The target was a 4Fe-4S ferredoxin-type domain-containing protein from Bacillota. Its binding site combined helices, short strands and several loops, one of them rich in cysteine.

Target sequence: MLNELISELNTRGATIVKVVDISMLSANENHGYNISILIGIVLSPSYIFRLSKENIIDHSEFQEKEHLTHELAEWTADFIIAKGYKAFALSDRNLMHGFFDKATKTSSLPHKKIAILAGLGWIGKNNLLVTQEYGSALCMCTVLSNAPLPTENRSILMPKCRNCTVCKDICPAGVIHGTTWEIGMNRDLVVDVYHCNGCLKCLANCTWTQKYMENNFK

The starting design was a helical minibinder of 67 residues: MSSEEFVENYLDEEDFERFVKAYYKEFEKLGKKVVKIKKPKKKDFKKLSKEGKNYVLAYIYLLKRLS

Structure prediction before any mutation:
Amino acid sequence: MLNELISELNTRGATIVKVVDISMLSANENHGYNISILIGIVLSPSYIFRLSKENIIDHSEFQEKEHLTHELAEWTADFIIAKGYKAFALSDRNLMHGFFDKATKTSSLPHKKIAILAGLGWIGKNNLLVTQEYGSALCMCTVLSNAPLPTENRSILMPKCRNCTVCKDICPAGVIHGTTWEIGMNRDLVVDVYHCNGCLKCLANCTWTQKYMENNFK
Amino acid sequence: MSSEEFVENYLDEEDFERFVKAYYKEFEKLGKKVVKIKKPKKKDFKKLSKEGKNYVLAYIYLLKRLS
Repeated sequence: MLNELISELNTRGATIVKVVDISMLSANENHGYNISILIGIVLSPSYIFRLSKENIIDHSEFQEKEHLTHELAEWTADFIIAKGYKAFALSDRNLMHGFFDKATKTSSLPHKKIAILAGLGWIGKNNLLVTQEYGSALCMCTVLSNAPLPTENRSILMPKCRNCTVCKDICPAGVIHGTTWEIGMNRDLVVDVYHCNGCLKCLANCTWTQKYMENNFK
Repeated sequence: MSSEEFVENYLDEEDFERFVKAYYKEFEKLGKKVVKIKKPKKKDFKKLSKEGKNYVLAYIYLLKRLS
């Protein structure tokens, strides 16, 4: 089952497929499911270069790749259901039915939390997933399931932002407080999401994202 | 599900106005001509340019990443 699923997702454009045990999370987070499947698609070096170096605000690639992760999550849920197990995609279509709180701008189980349980990275001062290979240049969606898939939980990585202030300094709305996030910490201590303008300059200008772009840009 | 449904379900009127105004500000900094709606409301989403719609839709995806 898992090898077939990964092969099909890779063919459909997923770069990252991770399966994690979530049975230890609260019922409000896991909704009675014991695993989650993370699906990730990498943002191009060209998008990062245009946003960070040319100050071009064109989010069509971000929108399209985020949307594709949500479509792949829904397809993955259908694939698992066809095998006789329960699955639920945490796609935007499904989150709007009681899984996302507009007032606090929170979901019951953020995709980035699944990513750090998989050992992919940490939550940076920009409040985004930061990975060593791609920085924050990842789109992602997740699926909840009871399918008996092997899991690969890893020790959560220590944040590697250290004394960097790049995202805080570049933020045009001044909403980044300069601390990293850990499980159990209030998100509002990291960023003032209520005044964020959504420009993604903190995603693109993060030094880890810049390293990815420079290593892969022609 | 339509882009209008995503806007209705994920944004309140205050968020929508803030993001449309942010789009205007950023594109004008780049010297781009932007047709402005003075007090944009969610019902005005369909009146936005393709670029404006994409800016708002990208933010809806970003909301879950900011959680």

The binder's first helix lay against target Asp92 and Met96, its second ran past target Asn197 and Ile57, and its fourth stretched from target His59 to Asn127. Each variant carried one mutation in the template, meaning the best binder design so far. All structures and outcomes here came from computational prediction, and real binding may differ.

Against the template, aspartate in place of Arg18 was predicted to make a poorer binder. The arginine, in the second helix, had hydrogen-bonded to the backbone of target Tyr194 and Cys196 and rested against His195. Aspartate made no lasting contact, and its negative charge may have been unwelcome near the carbonyl oxygens of that loop.

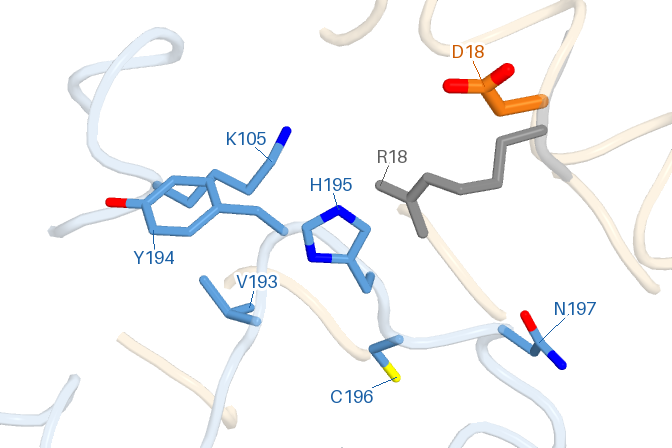
Aspartate (orange) in place of Arg18 (gray), with target residues including Tyr194, His195 and Cys196 in blue. Throughout, dashed lines are the polar contacts of just the one model drawn; the text counts only contacts that most of the models share.

Lysine in place of Leu66, in the fourth helix, was computed to be a probable wash. The side chain traded target Val193 for Leu128, while the hydrogen bonds to target Asn127 and Arg187 survived. Those bonds came from the binder's main chain, which may explain the tolerance.

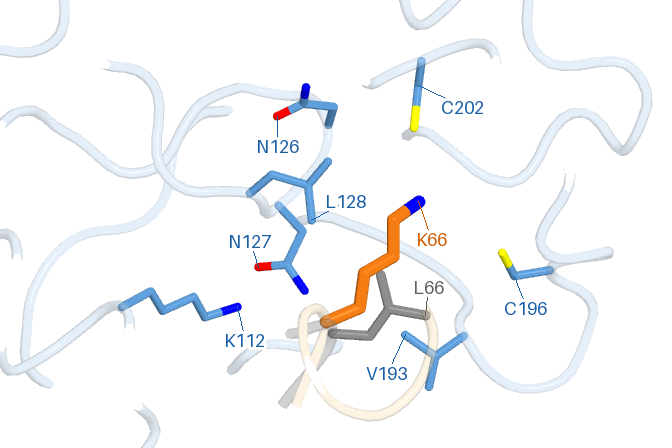
Lysine in place of Leu66, with target Asn127, Leu128 and Val193.

For the variant with glutamine in place of Leu63, the predicted strength of binding held steady. This fourth-helix leucine had leaned on target Lys105. Glutamine hydrogen-bonded to that lysine and touched target Phe100, apparently an even exchange.

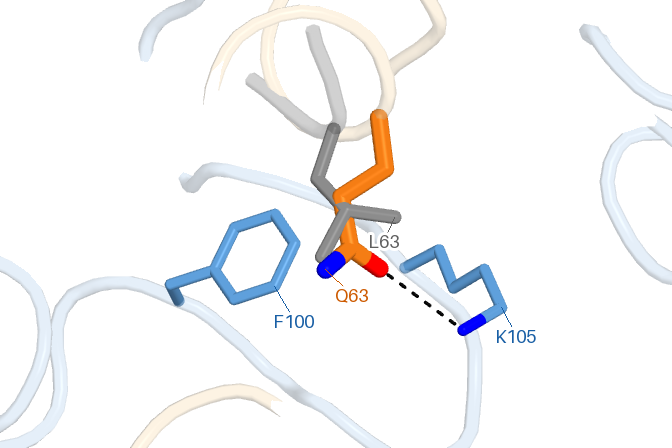
Glutamine in place of Leu63, with target Phe100 and Lys105.

With serine in place of Ala58, the binder was expected to hold the target much as before. Both residues sat against target His59 and Phe62 from the fourth helix, suggesting room for a hydroxyl but no reward for it. The starting design remained the template.

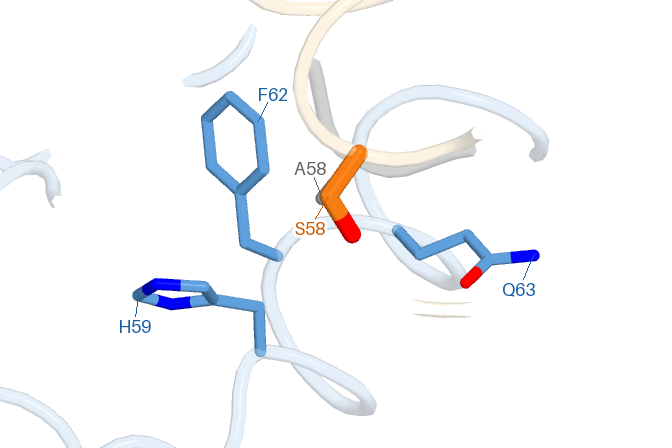
Serine in place of Ala58, with target His59, Phe62 and Gln63.

Leucine in place of Phe6 was predicted to yield a better binder than the template. Either side chain met target Asp92 from the first helix, but elsewhere binder Asn54 gained contact with target Ser60 and a hydrogen bond to target Gln63. The smaller residue may have let the binder settle differently. Leu6 was carried forward.

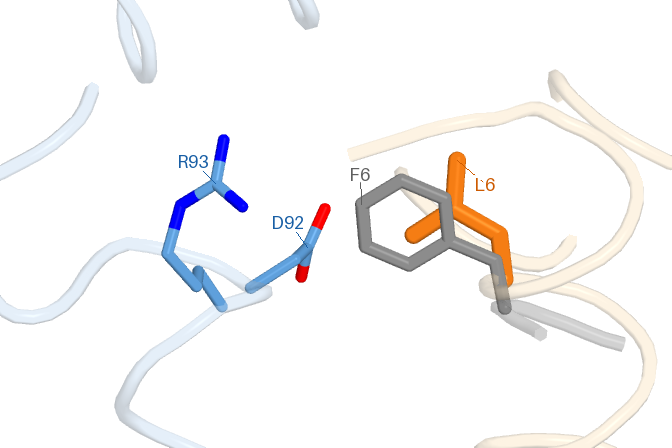
Leucine in place of Phe6, with target Asp92 and Arg93.

Lysine in place of Tyr10 was modelled as a probable impairment. The first-helix tyrosine had covered target Asp92, Met96 and Phe100 and hydrogen-bonded to the backbone of the first two. Lysine kept only the interactions with Asp92. A positive charge beside that aspartate seemed a poor substitute for a ring against nonpolar side chains.

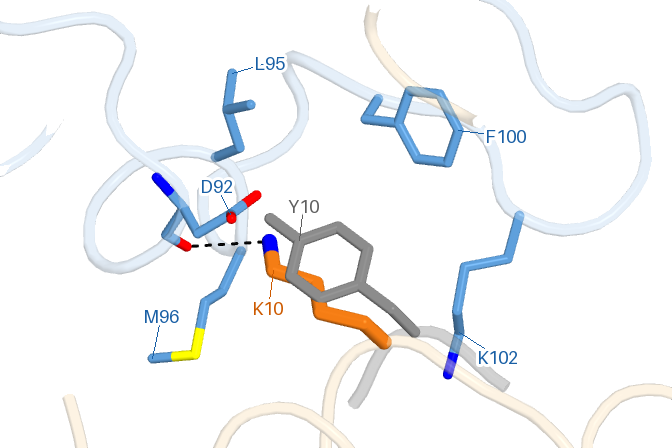
Lysine in place of Tyr10, with target Asp92, Met96 and Phe100.

Predicted binding weakened for the variant with glutamate in place of Leu62. From the fourth helix, leucine had fitted against target Gly198 and Leu200, whereas glutamate reached only Leu200. The likely cost was that of drawing a carboxylate out of water into nonpolar surroundings.

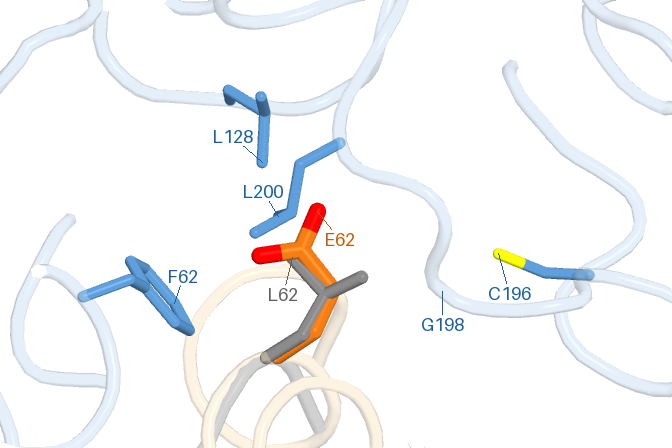
Glutamate in place of Leu62, with target Phe62, Gly198 and Leu200.

With alanine in place of Phe27, the design was expected to bind more avidly. Alanine all but gave up the ring's contact with target Ile57, yet its second-helix neighbours Tyr23 and Glu26 now met that isoleucine. Removing bulk plausibly let them approach. Ala27 joined Leu6 in the template.

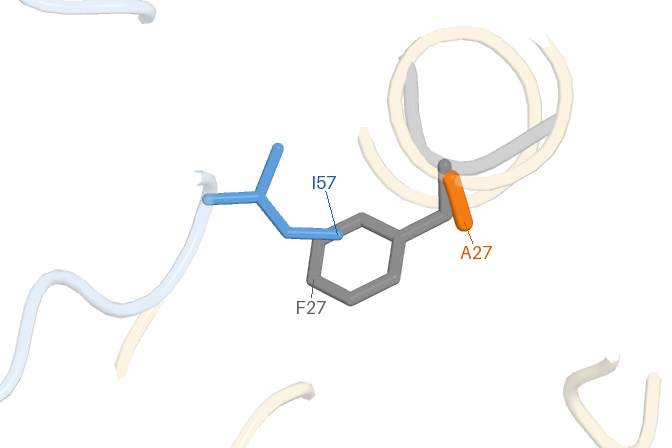
Alanine in place of Phe27, with target Ile57.

Against this template, aspartate in place of Ser67 was predicted to leave binding unchanged. The C-terminal serine had touched target Thr106. Aspartate also reached target Ser107 and Pro110 and formed hydrogen bonds with Ser107 and Lys112. Contacts lost by binder Tyr61 and Leu63 may have offset these gains, and serine was retained.

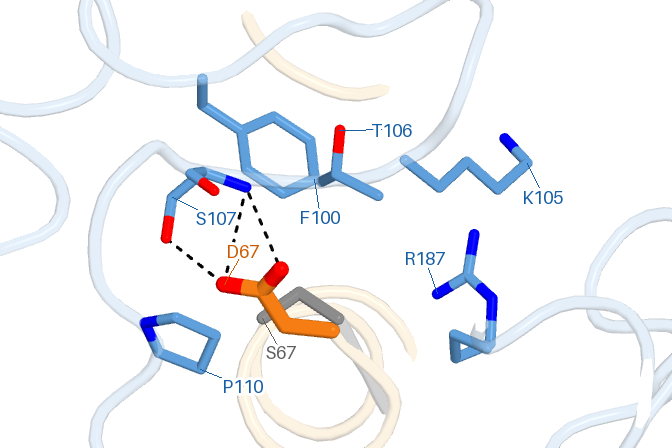
Aspartate in place of Ser67, with target Thr106, Ser107 and Pro110.

Phenylalanine in place of Glu51 was computed to be a probable setback. This fourth-helix position switched from target Ile57 to Asp58, and binder Asn54 lost its hold on target Gln63. An aromatic ring offers little to a carboxylate, and its bulk may have disturbed the fit nearby.

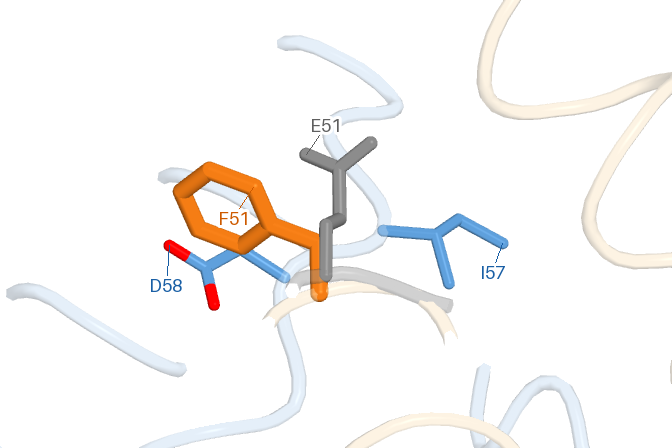
Phenylalanine in place of Glu51, with target Ile57 and Asp58.

For the variant with methionine in place of Arg18, predicted affinity stayed about level. Methionine only grazed target Tyr194 and Cys196, forfeiting arginine's hydrogen bonds to them and to Asn197. Those bonds therefore looked dispensable, at least in this template, and the earlier penalty for aspartate more likely reflected its charge or its poor suitability for a helix. Arginine was kept.

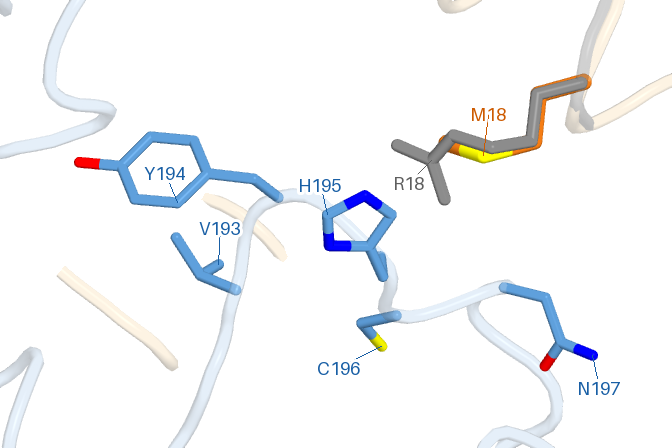
Methionine in place of Arg18, with target Tyr194, Cys196 and Asn197.

With leucine in place of Tyr59, the design was expected to bind less avidly. Leucine preserved this fourth-helix position's contact with target Gly198 and added Asn197. However, binder Arg18 and Phe19 lost interactions with Asn197, and the salt bridge from binder Glu26 to target Lys201 broke. The tyrosine may have helped position the second helix.

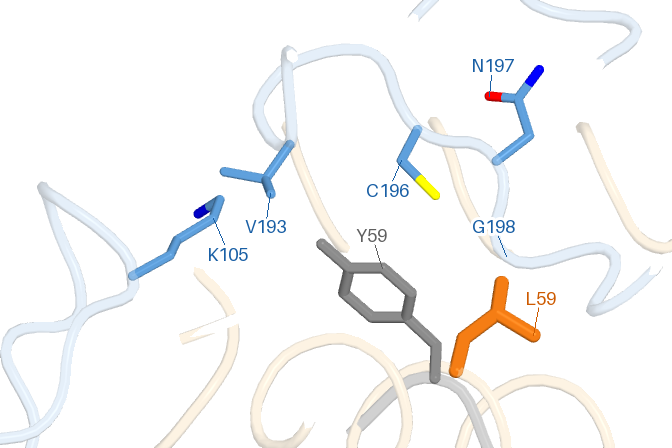
Leucine in place of Tyr59, with target Asn197 and Gly198.

Leucine in place of Ala58 was predicted to make a far poorer binder than the template. It reached target Leu200 in addition to His59 and Phe62, but binder Glu26 parted from target Ile57 and Lys201, and binder Asn54 from target Ser60. Since serine had been tolerated, size was the likely cause, with leucine wedging the surfaces apart.

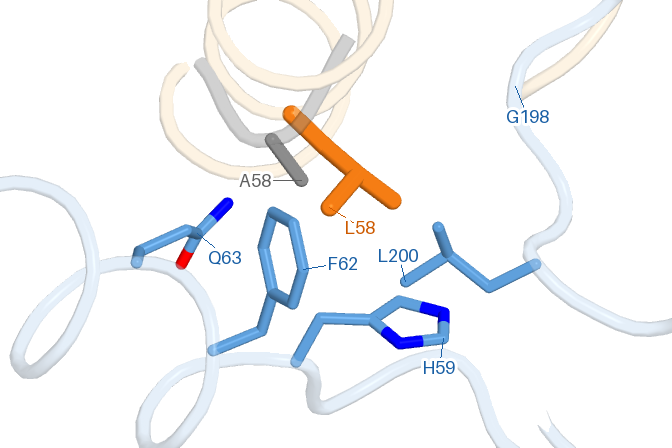
Leucine in place of Ala58, with target His59, Phe62 and Leu200.

Valine in place of Phe19 was modelled as a probable improvement. The second-helix ring had rested on target Asn197, which valine scarcely reached. Binder Tyr59 took up that contact, while new hydrogen bonds joined binder Tyr61 to target Asp92 and the backbone of binder Leu11 to target Lys102. Less bulk again seemed to benefit other residues, and Val19 entered the template.

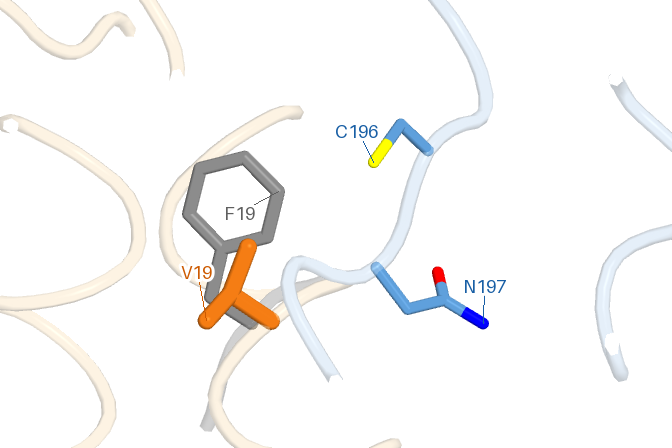
Valine in place of Phe19, with target Cys196 and Asn197.

For the variant with serine in place of Leu30, the computed strength of binding persisted. The second-helix leucine had lain against target Asn55 and Ile57, whereas serine merely brushed Asn55. New interactions of binder Tyr55 with target Asn197 and Gly198 may have compensated. The mutation was not retained.

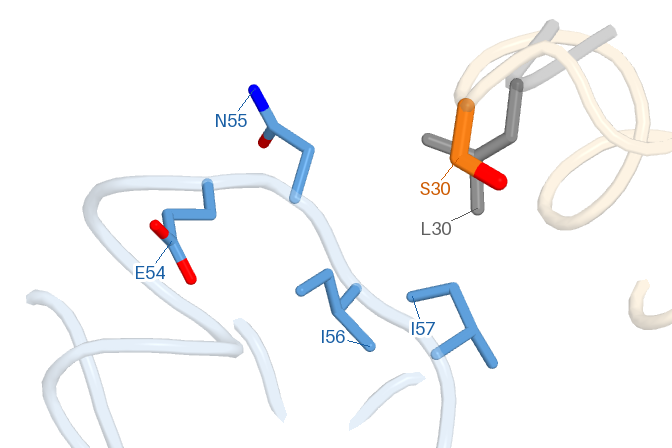
Serine in place of Leu30, with target Asn55 and Ile57.

The best design overall had leucine in place of Phe6, valine in place of Phe19 and alanine in place of Phe27. It was predicted to bind far better than the start, through a confidently modelled interface.

Final sequence: MSSEELVENYLDEEDFERVVKAYYKEAEKLGKKVVKIKKPKKKDFKKLSKEGKNYVLAYIYLLKRLS

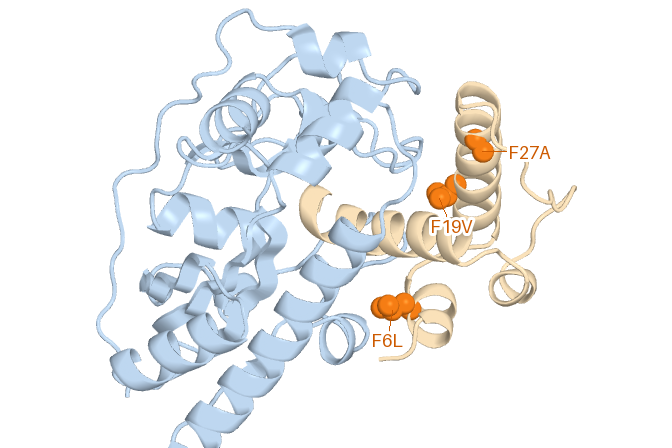
The final complex, with the target pale blue, the binder pale orange and the changed side chains Leu6, Val19 and Ala27 as orange spheres.

The predictions favored a binder built around a closely seated fourth helix, with a small residue at position 58 against target His59 and Phe62, tyrosine at 59 beside target Asn197 and Gly198, and a nonpolar side chain at 62 against target Leu200. Binder Tyr10 supplied another anchor, over target Met96 and Phe100. Binder Tyr61 also made broad contact, and binder Lys64 and Arg65 formed salt bridges with target Asp92 and Glu66, although no variant tested these three positions.

At binder positions 6, 19 and 27, the predictions preferred smaller aliphatic residues to phenylalanine, while positions 30, 63, 66 and 67 accepted the polar replacements tried without clear benefit. They disfavored acidic residues at 18 and 62, lysine at 10, leucine at 59, phenylalanine at 51 and, most strongly, added bulk at 58.